# Varying a minibinder against thioredoxin-like 3-3

A binder at this site on thioredoxin-like 3-3, a protein of flowering plants (Mesangiospermae), faces a mixed chemical problem. A target helix sets charged side chains beside hydrophobic ones, while nearby loops expose aromatic rings and polar backbone. Covering such a surface displaces water, which is favorable for nonpolar groups but costly for polar groups left without partners.

Target sequence: MEEGEAKKTGLEGTGLSLPGSSHGNLRSAGSDQQLKQMLDSLKSSKSPAVINYGASWCRVCSQILPPFCRFSNEFKNLTFIYADIDECPETTQNIRYTPTFHFYRDGEKVDEMLGTGEERLHDRLWLHS

Starting minibinder, 82 residues: NRKLRILRRIKRVLGVTPSAWFIDRIESIESEATLKEIERYLDERAARREERRKNRKPVEPPPNGYPVIEEDGDFTVKLKRQ

Modelled complex:
């Protein structure tokens, strides 16, 4: 089973699952190389984005992932990225809490949300939409 | 000043300190309809936040999580990274 853009769950290798084909522009970074490529792509495309830094052992990270995926359908103008901090140790070396959400515009971080909270996440996504 | 009040409410109601980027974005809005939509969103969130406050049980933070749980009972997990 290989990833395709239409059916990618974004959670391969994490032990987490998503509702079926119910996500929008959502990608998963499974390595430092992939995450760096995604960040470089955001800078070149200037697409606004939200990056969810989590871990497979993090229970609250697993709990926020379904809302995160649903929101990718609501905020179609944002690129949603999930990055596992253990799979991306160099690129995520400054992440001290999970979940941590970074909001990017033109390849630069313009906001940060620490911790879970579906309504908190929706508010931040709305502010950046 | 309406835009200043909006920025203060974003901080008070949503718990978000607006960045310089976001302040510039709000200040550039000229559409009355857009400003009303923003105010409506903030009104709805403030009402939901107040309703939740009345119903919320006191919650202690988890030992390995973020130490302050103010409005939603939200949690972080603190990492120990090498």
């Amino acid at each position: 089973m290989e990833e395709g853009e239409a059916k990618k769950t974004g959670l391969e290798g994490t032990g987490l699952s998503l509702p079926g084909s119910s996500h929008g522009n959502l990608r998963s970074a499974g390595s430092d190389q992939q995450l760096k490529q995604m960040l470089d792509s955001l800078k070149s495309s200037k697409s606004p984005a939200v990056i969810n830094y989590g871990a497979s052992w993090c229970r609250v990270c697993s709990q926020i992932l379904p809302p995160f995926c649903r929101f990718s359908n609501e905020f179609k103008n944002l690129t949603f990225i999930y990055a596992d901090i253990d799979e991306c140790p160099e690129t995520t070396q400054n992440i001290r809490y999970t979940p941590t959400f970074h909001f990017y515009r033109d390849g630069e971080k313009v906001d940060e949300m620490l911790g879970t909270g579906e309504e908190r996440l929706h508010d931040r996504l709305w502010l950046h939409s | 000043n309406r835009k200043l009040r909006i920025l203060r409410r974003i901080k008070r109601v949503l718990g978000v300190t607006p960045s310089a980027w976001f302040i510039d974005r709000i200040e550039s809005i000229e559409s009355e309809a857009t400003l009303k939509e923003i105010e409506r969103y903030l009104d709805e969130r403030a009402a939901r936040r107040e309703e939740r406050r009345k119903n919320r049980k006191p919650v202690e933070p988890p030992p390995n999580g973020y130490p302050v749980i103010e409005e939603d009972g939200d949690f972080t997990v603190k990492l120990k990274r090498q």

All structures and outcomes here are computer predictions, not measurements. Each trial mutates the parent, meaning the best design so far, and mutations carry forward only where stated.

## Trial 1: Leu14→Ile

Leu14, in the binder's first helix, rests against target Asp123 and Leu127. With isoleucine, predicted affinity is about the same. The new side chain trades target Leu127 for Trp126, perhaps an even exchange of hydrophobic contact.

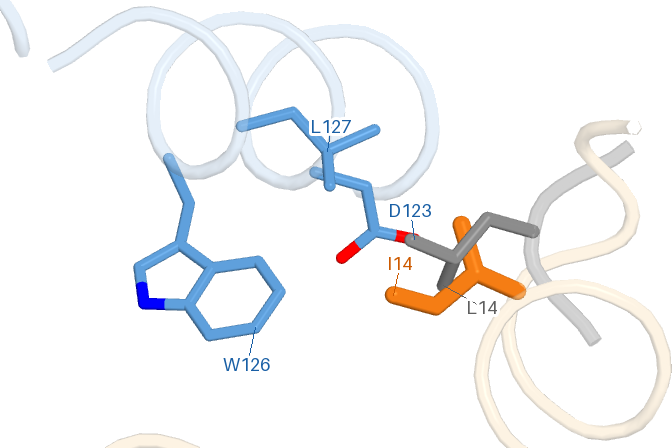
Leu14→Ile, with the old side chain in gray, the new one in orange, and target Asp123, Trp126 and Leu127 in blue. Only one of the repeated predictions is pictured each time, with dashes for its possible hydrogen bonds; the discussion ignores those that don't recur across predictions.

## Trial 2: Arg52→Ser

Arg52, in the binder's third helix, forms a salt bridge with target Glu119. Serine leaves the modelled interaction essentially unchanged. It makes no lasting contact, so the bridge seems dispensable, possibly because binder Arg45 and Arg48 also pair with that glutamate.

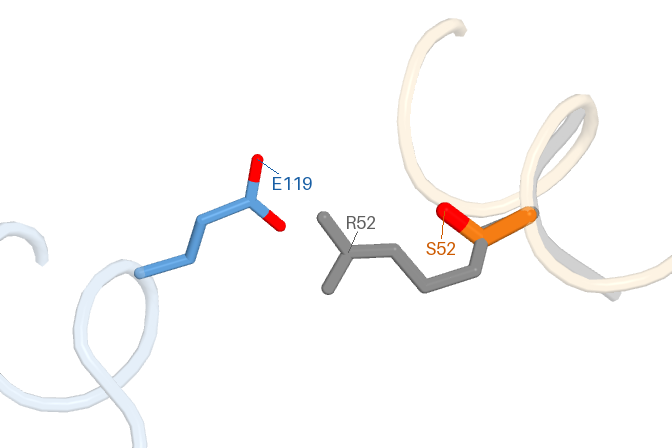
Arg52→Ser beside target Glu119.

## Trial 3: Leu79→Ile

Leu79, in the binder's terminal loop, lies among target Trp57, Ile85 and Ile95 through Thr98, with a backbone hydrogen bond to Arg96. The isoleucine variant is predicted to bind more tightly and becomes the parent.

Ile79 meets target Trp57, Cys58 and Val60, and its backbone bonds to Thr98 instead. Binder Arg81 also gains contact with target Ile85. Branching nearer the backbone may favor this different seating of the tail.

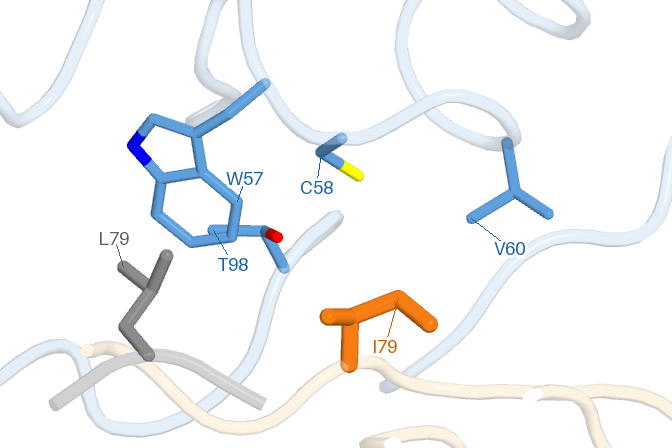
Leu79→Ile near target Trp57, Cys58, Val60 and Thr98, with the old binder overlaid on the new pose.

## Trial 4: Arg45→Val

From the binder's third helix, Arg45 lies against target Glu119 and Asp123 and forms salt bridges with them. Valine is predicted to destabilize the complex. It touches only Asp123 and carries no charge. The lost ion pairing probably explains the decline, even though binder Arg48 picks up a bridge to Asp123.

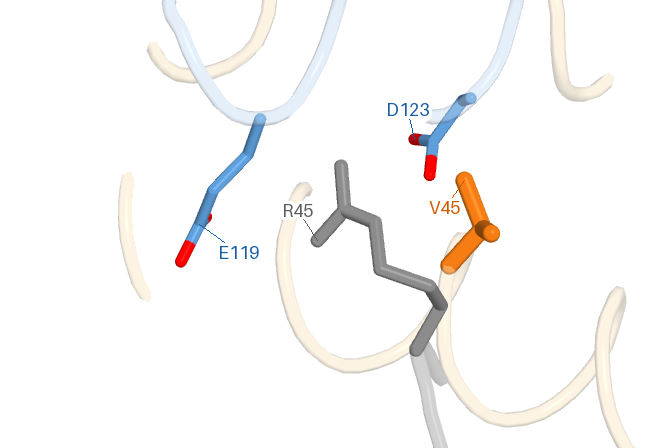
Arg45→Val opposite target Glu119 and Asp123.

## Trial 5: Val68→Tyr, Thr76→Tyr and Ile79→Ser

In the binder's strands, Val68 grazes target Leu114, while Thr76 contacts Arg120 and hydrogen-bonds to the Thr116 backbone. Binder Ile79 sits against target Trp57, Cys58 and Val60. With all three mutated, predicted affinity decreases.

Tyr68 finds no steady partner, Tyr76 meets target Tyr97, Leu114 and Gly115, and Ser79 pairs its backbone with Arg96. Losing hydrophobic bulk at position 79 is a plausible cause, but the effects cannot be separated.

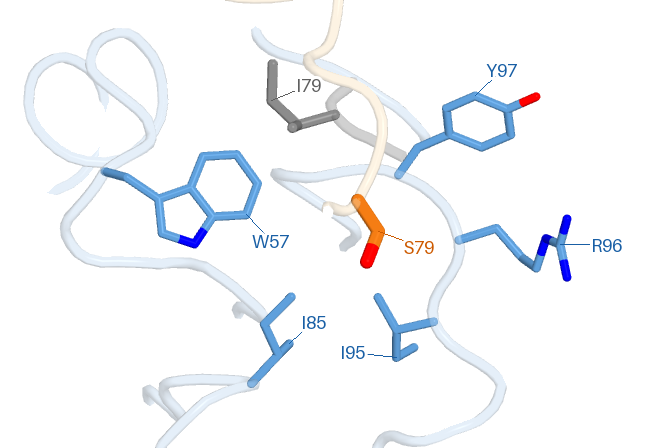
Ile79→Ser near target Trp57, Ile85, Ile95, Arg96 and Tyr97, with the old binder overlaid on the new pose.

## Trial 6: Phe22→Leu, Gly65→Lys and Ile79→Leu

Phe22, in the binder's second helix, touches target Leu127. In the binder's loops, Gly65 has no lasting contact and Ile79 lies against target Trp57, Cys58 and Val60. The modelled interaction gets stronger, and all three mutations carry forward.

Leu22 keeps the Leu127 contact, Lys65 reaches target Trp57, and Leu79 returns to its earlier seat. Binder Pro62 also settles against target Arg59 and Val60. Since isoleucine alone outranked leucine at position 79, the gain may come from the other mutations or from the combination.

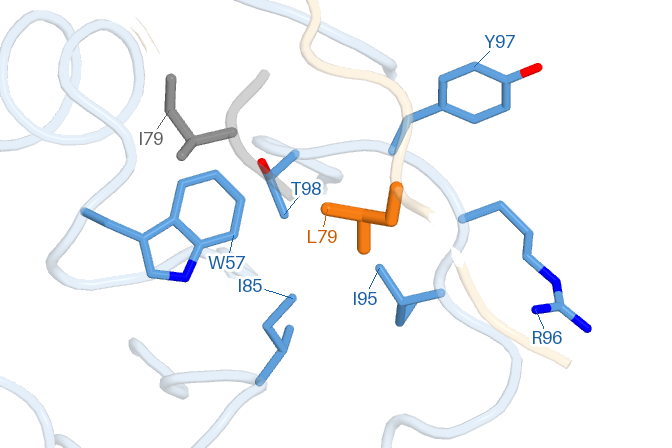
Ile79→Leu among target Trp57, Ile85 and Ile95 through Thr98, with the old binder overlaid on the new pose.

## Trial 7: Val16→Ile

Val16, in the loop after the binder's first helix, contacts target Arg124 and Leu127. Isoleucine makes little difference to predicted affinity. It touches only Arg124, and binder Gly15 loses its backbone hydrogen bond to that residue, yet the small increase in size appears tolerable.

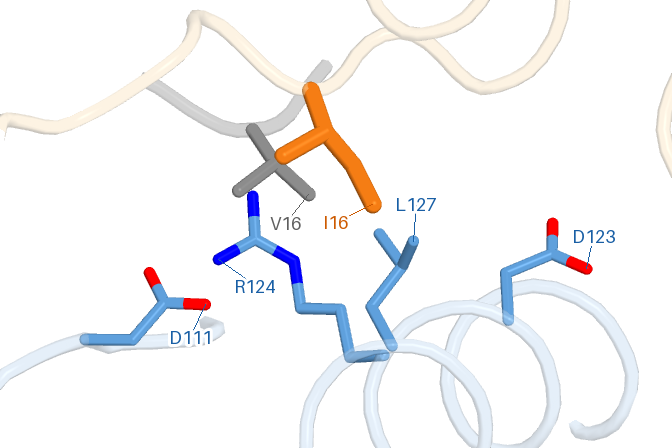
Val16→Ile with target Asp111, Asp123, Arg124 and Leu127.

## Trial 8: Trp21→Gln

Trp21, in the binder's second helix, leans on target Arg105 and His128. The variant is predicted to bind about as tightly as the parent. Gln21 contacts target Arg105 and Val110 and hydrogen-bonds to Asp106, which may compensate for the missing ring.

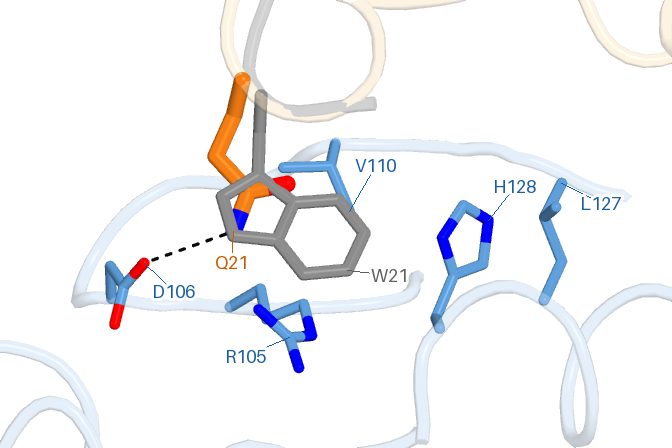
Trp21→Gln near target Arg105, Asp106, Val110 and His128.

## Trial 9: Asn64→Gln, Asp74→Tyr and Arg81→Ser

Binder loop residue Asn64 skims target Trp57 through Val60. Asp74, in the second strand, touches target Thr116 and forms a salt bridge with Arg120. In the tail, Arg81 hydrogen-bonds to target Ile85, Thr92 and Ile95. Together, the mutations are predicted to destabilize the complex.

Gln64 remains marginal, Tyr74 lies against target Thr116, Gly117 and Arg120 without the bridge, and Ser81 disengages. Either loss of polar contact could be responsible.

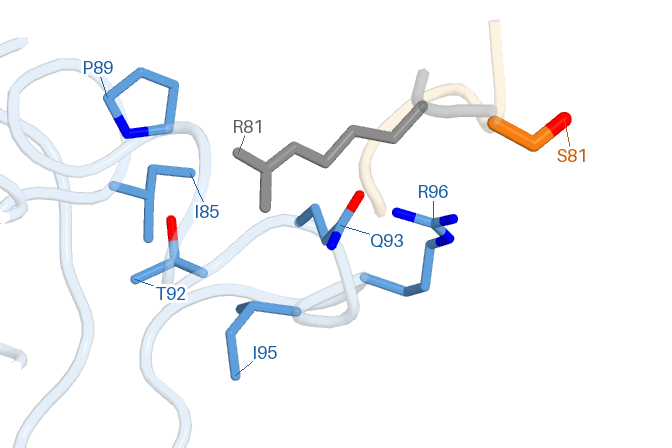
Arg81→Ser near target Ile85, Thr92, Gln93 and Ile95.

## Trial 10: Tyr41→Thr

Tyr41, in the binder's third helix, hydrogen-bonds to target His122 and Asp123 and rests on Trp126. Predicted affinity holds steady with threonine. Only the Trp126 contact survives, suggesting that the hydrogen bonds offer little advantage over bonds to water.

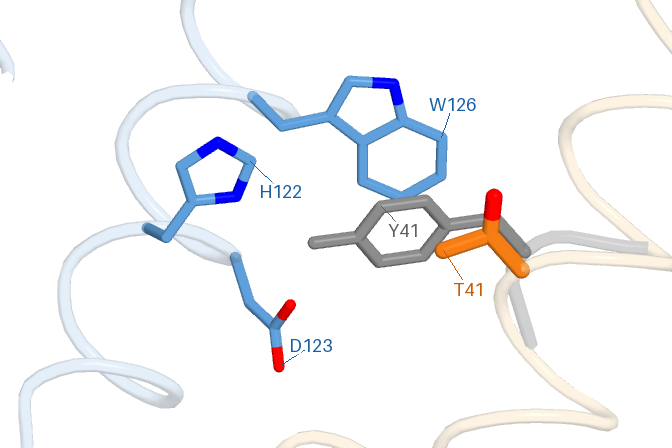
Tyr41→Thr beside target His122, Asp123 and Trp126.

## Trial 11: Asn64→Leu

Binder Asn64, in glancing contact with target Trp57 through Val60, now changes alone. With leucine, the modelled interaction gets weaker. Leu64 finds no stable contact, binder Pro62 leaves target Arg59 and Val60, and binder Asp74 loses its salt bridge. A nonpolar side chain here may unsettle the loop's position.

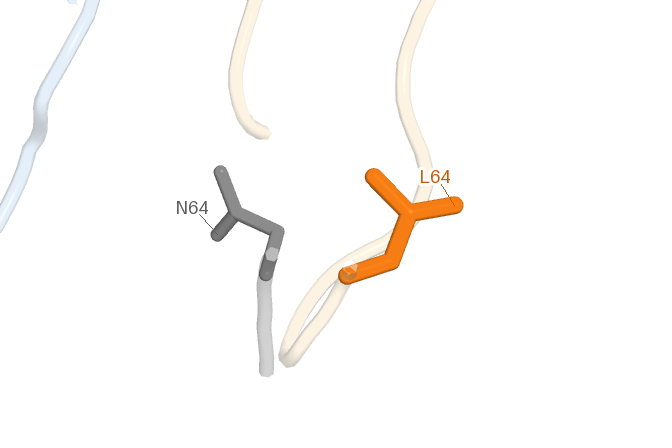
Asn64→Leu, with the old binder overlaid on the new pose and no target residue close enough to draw.

## Trial 12: Phe75→Leu

Phe75, in the binder's second strand, touches target Val60 while its backbone hydrogen-bonds to Thr116. Leucine is predicted to stabilize the complex and joins the parent. It preserves those contacts, and binder Val68 and Val77 now reach Val60 too. The smaller side chain probably lets its neighbors close in.

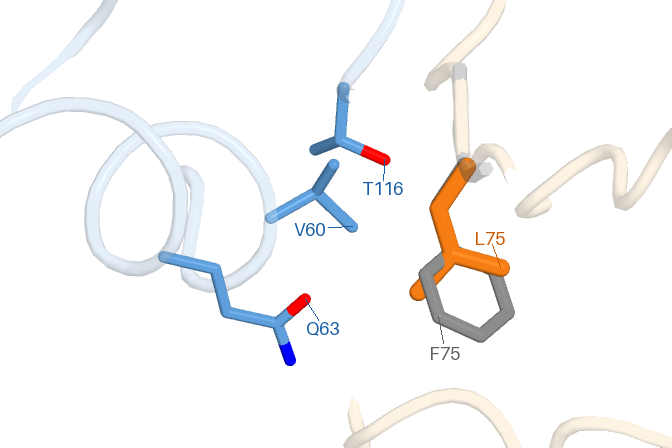
Phe75→Leu with target Val60, Gln63 and Thr116.

## Trial 13: Leu79→Gln

Binder Leu79 nestles among target Trp57, Ile85, Ile95, Arg96 and Thr98. The glutamine variant is predicted to bind more weakly. The binder shifts on the target, and Gln79 retains only Trp57, losing the backbone bond to Arg96. A polar amide seems poorly suited to this largely hydrophobic patch, consistent with the Ser79 variant.

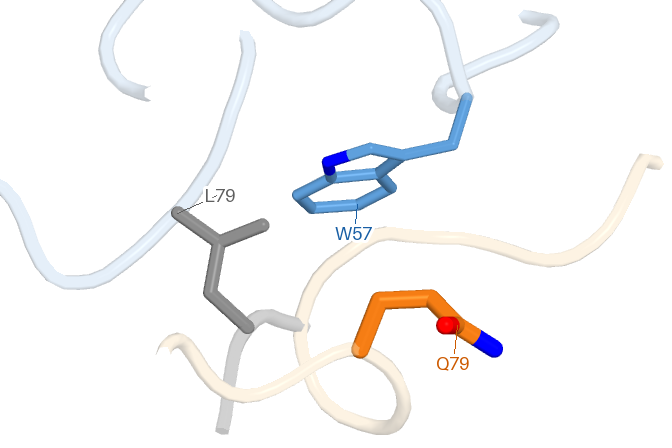
Leu79→Gln beside target Trp57, with the old binder overlaid on the new pose.

## Trial 14: Asn64→Glu

In the parent, Asn64 still only brushes target Trp57 through Val60. Predicted affinity increases with glutamate, which is carried forward.

Glu64 lies against target Cys58, Arg59 and Val60 and hydrogen-bonds to the backbone of Arg59 and Val60. A carboxylate is a good acceptor for backbone NH groups, which may explain why it engages where leucine and neutral glutamine do not.

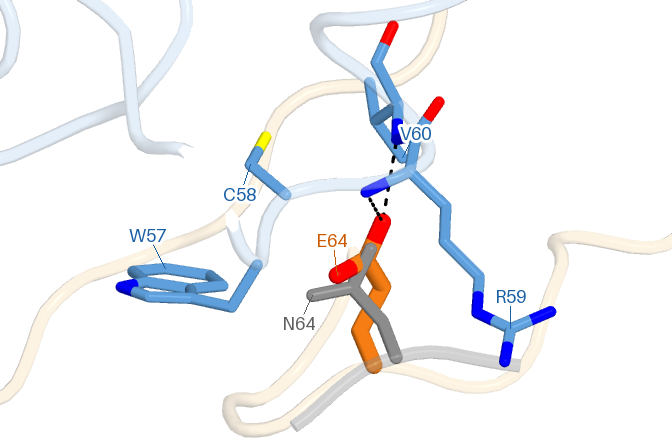
Asn64→Glu near target Trp57, Cys58, Arg59 and Val60.

## Trial 15: Val16→Trp

Binder Val16 sits against target Arg124 and Leu127. With tryptophan, predicted affinity decreases sharply. The ring keeps these partners and adds target Asp111, but binder Leu14, Gly15 and Ser19 lose contacts with target Leu127, Arg124 and Val110, respectively. A space that tolerates isoleucine may be too small for tryptophan.

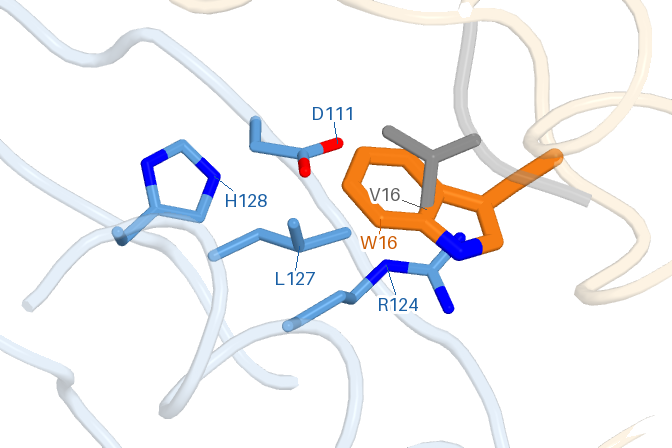
Val16→Trp among target Asp111, Arg124, Leu127 and His128.

## Trial 16: Leu14→Ala, Leu22→Met and Glu37→Gln

On the binder's helices, Leu14 contacts target Asp123 and Leu127, Leu22 shares Leu127, and Glu37 grazes Trp126. The combination is predicted to bind far more weakly.

Ala14 scarcely reaches Asp123, Met22 keeps Leu127, and Gln37 has no steady partner. Binder Tyr41 also loses some packing. A gap left at position 14 is a likely contributor, though alanine is not tested alone.

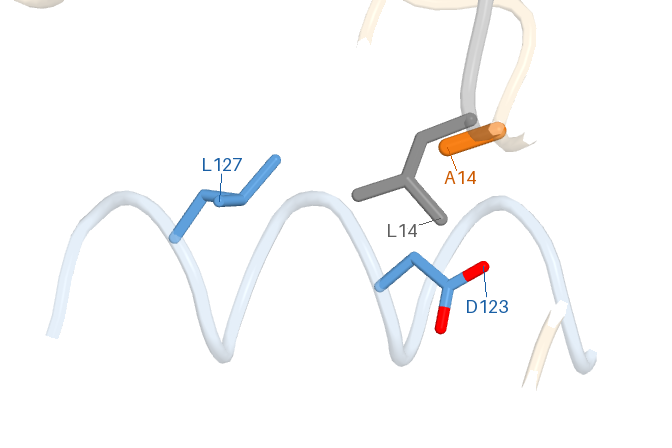
Leu14→Ala opposite target Asp123 and Leu127.

## Trial 17: Leu14→Ile, Arg45→Lys and Glu64→Asp

Binder Leu14 touches target Asp123 and Leu127, Arg45 pairs with target Glu119 and Asp123, and Glu64 bonds to the target backbone at Arg59 and Val60. Each mutation preserves chemical class. The modelled interaction gets much weaker.

Ile14 retains Asp123 and Lys45 keeps the salt bridges, but Asp64 loses hold of the target. Because Ile14 was neutral in an earlier parent, aspartate's shorter reach is a reasonable, unproven explanation.

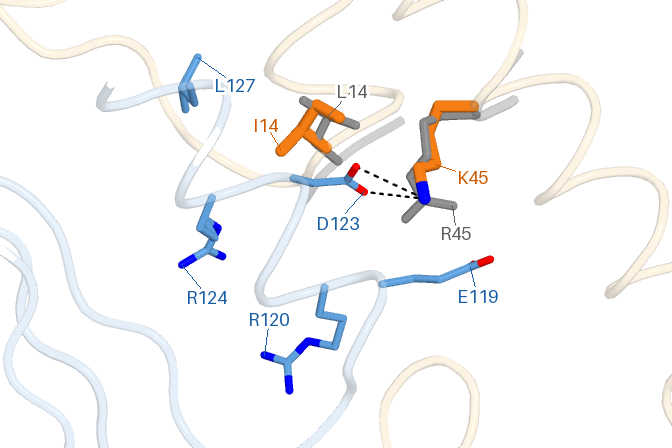
Arg45→Lys and Leu14→Ile with target Glu119, Arg120, Asp123, Arg124 and Leu127.

## Trial 18: Lys78→Arg

Lys78, in the binder's terminal loop, lies along target Tyr97. Arginine leaves predicted affinity much as it was. It makes the same contact, so either long, positive side chain seems to suit the ring.

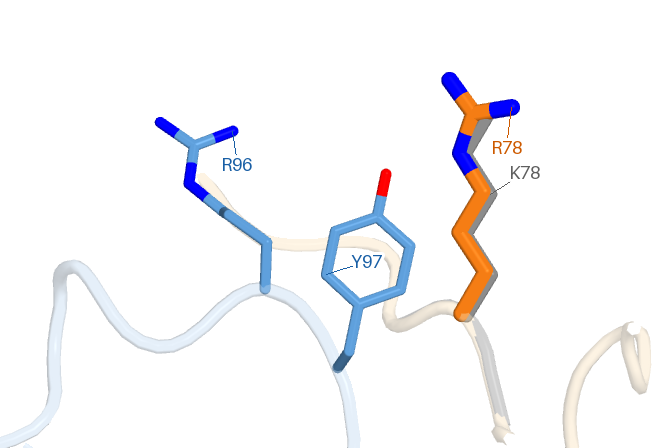
Lys78→Arg beside target Arg96 and Tyr97.

## Trial 19: Gly73→Ala

Gly73, in the loop leading into the binder's second strand, makes only faint contact with target Thr116. Alanine is predicted to destabilize the complex severely.

Ala73 has no lasting target contact, and binder Gly15, Ser19 and Trp21, far away in sequence, lose interactions. Local contacts do not explain the result. The turn may need a backbone conformation that glycine adopts more easily.

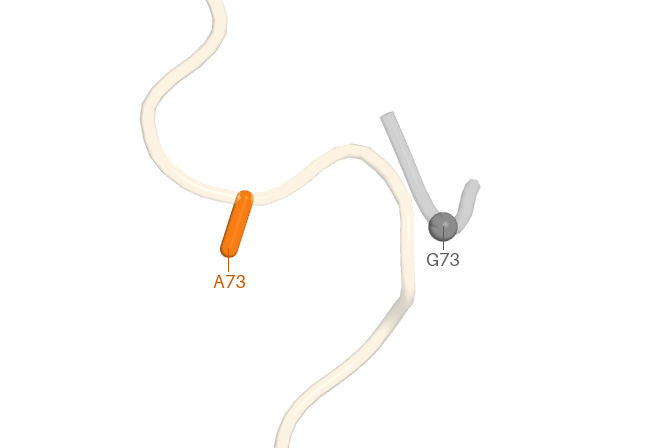
Gly73→Ala, with the old binder overlaid on the new pose and no target residue close enough to draw.

## The resulting design

The best design comes from trial 14 and is predicted to bind far more tightly than the start. It carries Phe22→Leu, Asn64→Glu, Gly65→Lys and Phe75→Leu, with position 79 back at leucine.

Final sequence: NRKLRILRRIKRVLGVTPSAWLIDRIESIESEATLKEIERYLDERAARREERRKNRKPVEPPPEKYPVIEEDGDLTVKLKRQ

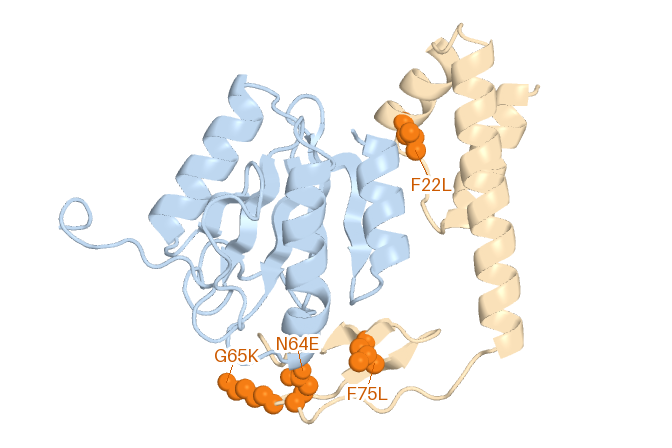
The final complex, with the target in pale blue, the binder in pale orange, and side chains that differ from the start as orange spheres.

## What this target wants from a binder

Along the target helix, the predictions favor moderately sized hydrophobic side chains at binder positions 14, 16 and 22, gathered around target Leu127. They also favor arginine at binder position 45, facing target Glu119 and Asp123. Binder Trp21, Tyr41, Arg52 and Lys78 each tolerate the replacement tried, so a visible contact need not be an essential one.

Around target Trp57 and Val60, the predictions favor glutamate at binder position 64 to reach the backbone, leucine over phenylalanine at 75, and leucine or isoleucine at 79. Backbone hydrogen bonds from binder positions 75, 77 and 79 align this segment with the target loops. Binder Leu22, Lys65, Asp74 and Arg81 are reasonable to keep, although their support comes only from combined mutations.

The predictions argue against tryptophan at binder position 16, valine at 45, leucine at 64, a polar side chain at 79, and even the small step from glycine to alanine at 73. With less certainty, they also disfavor shortening binder Leu14 or Glu64.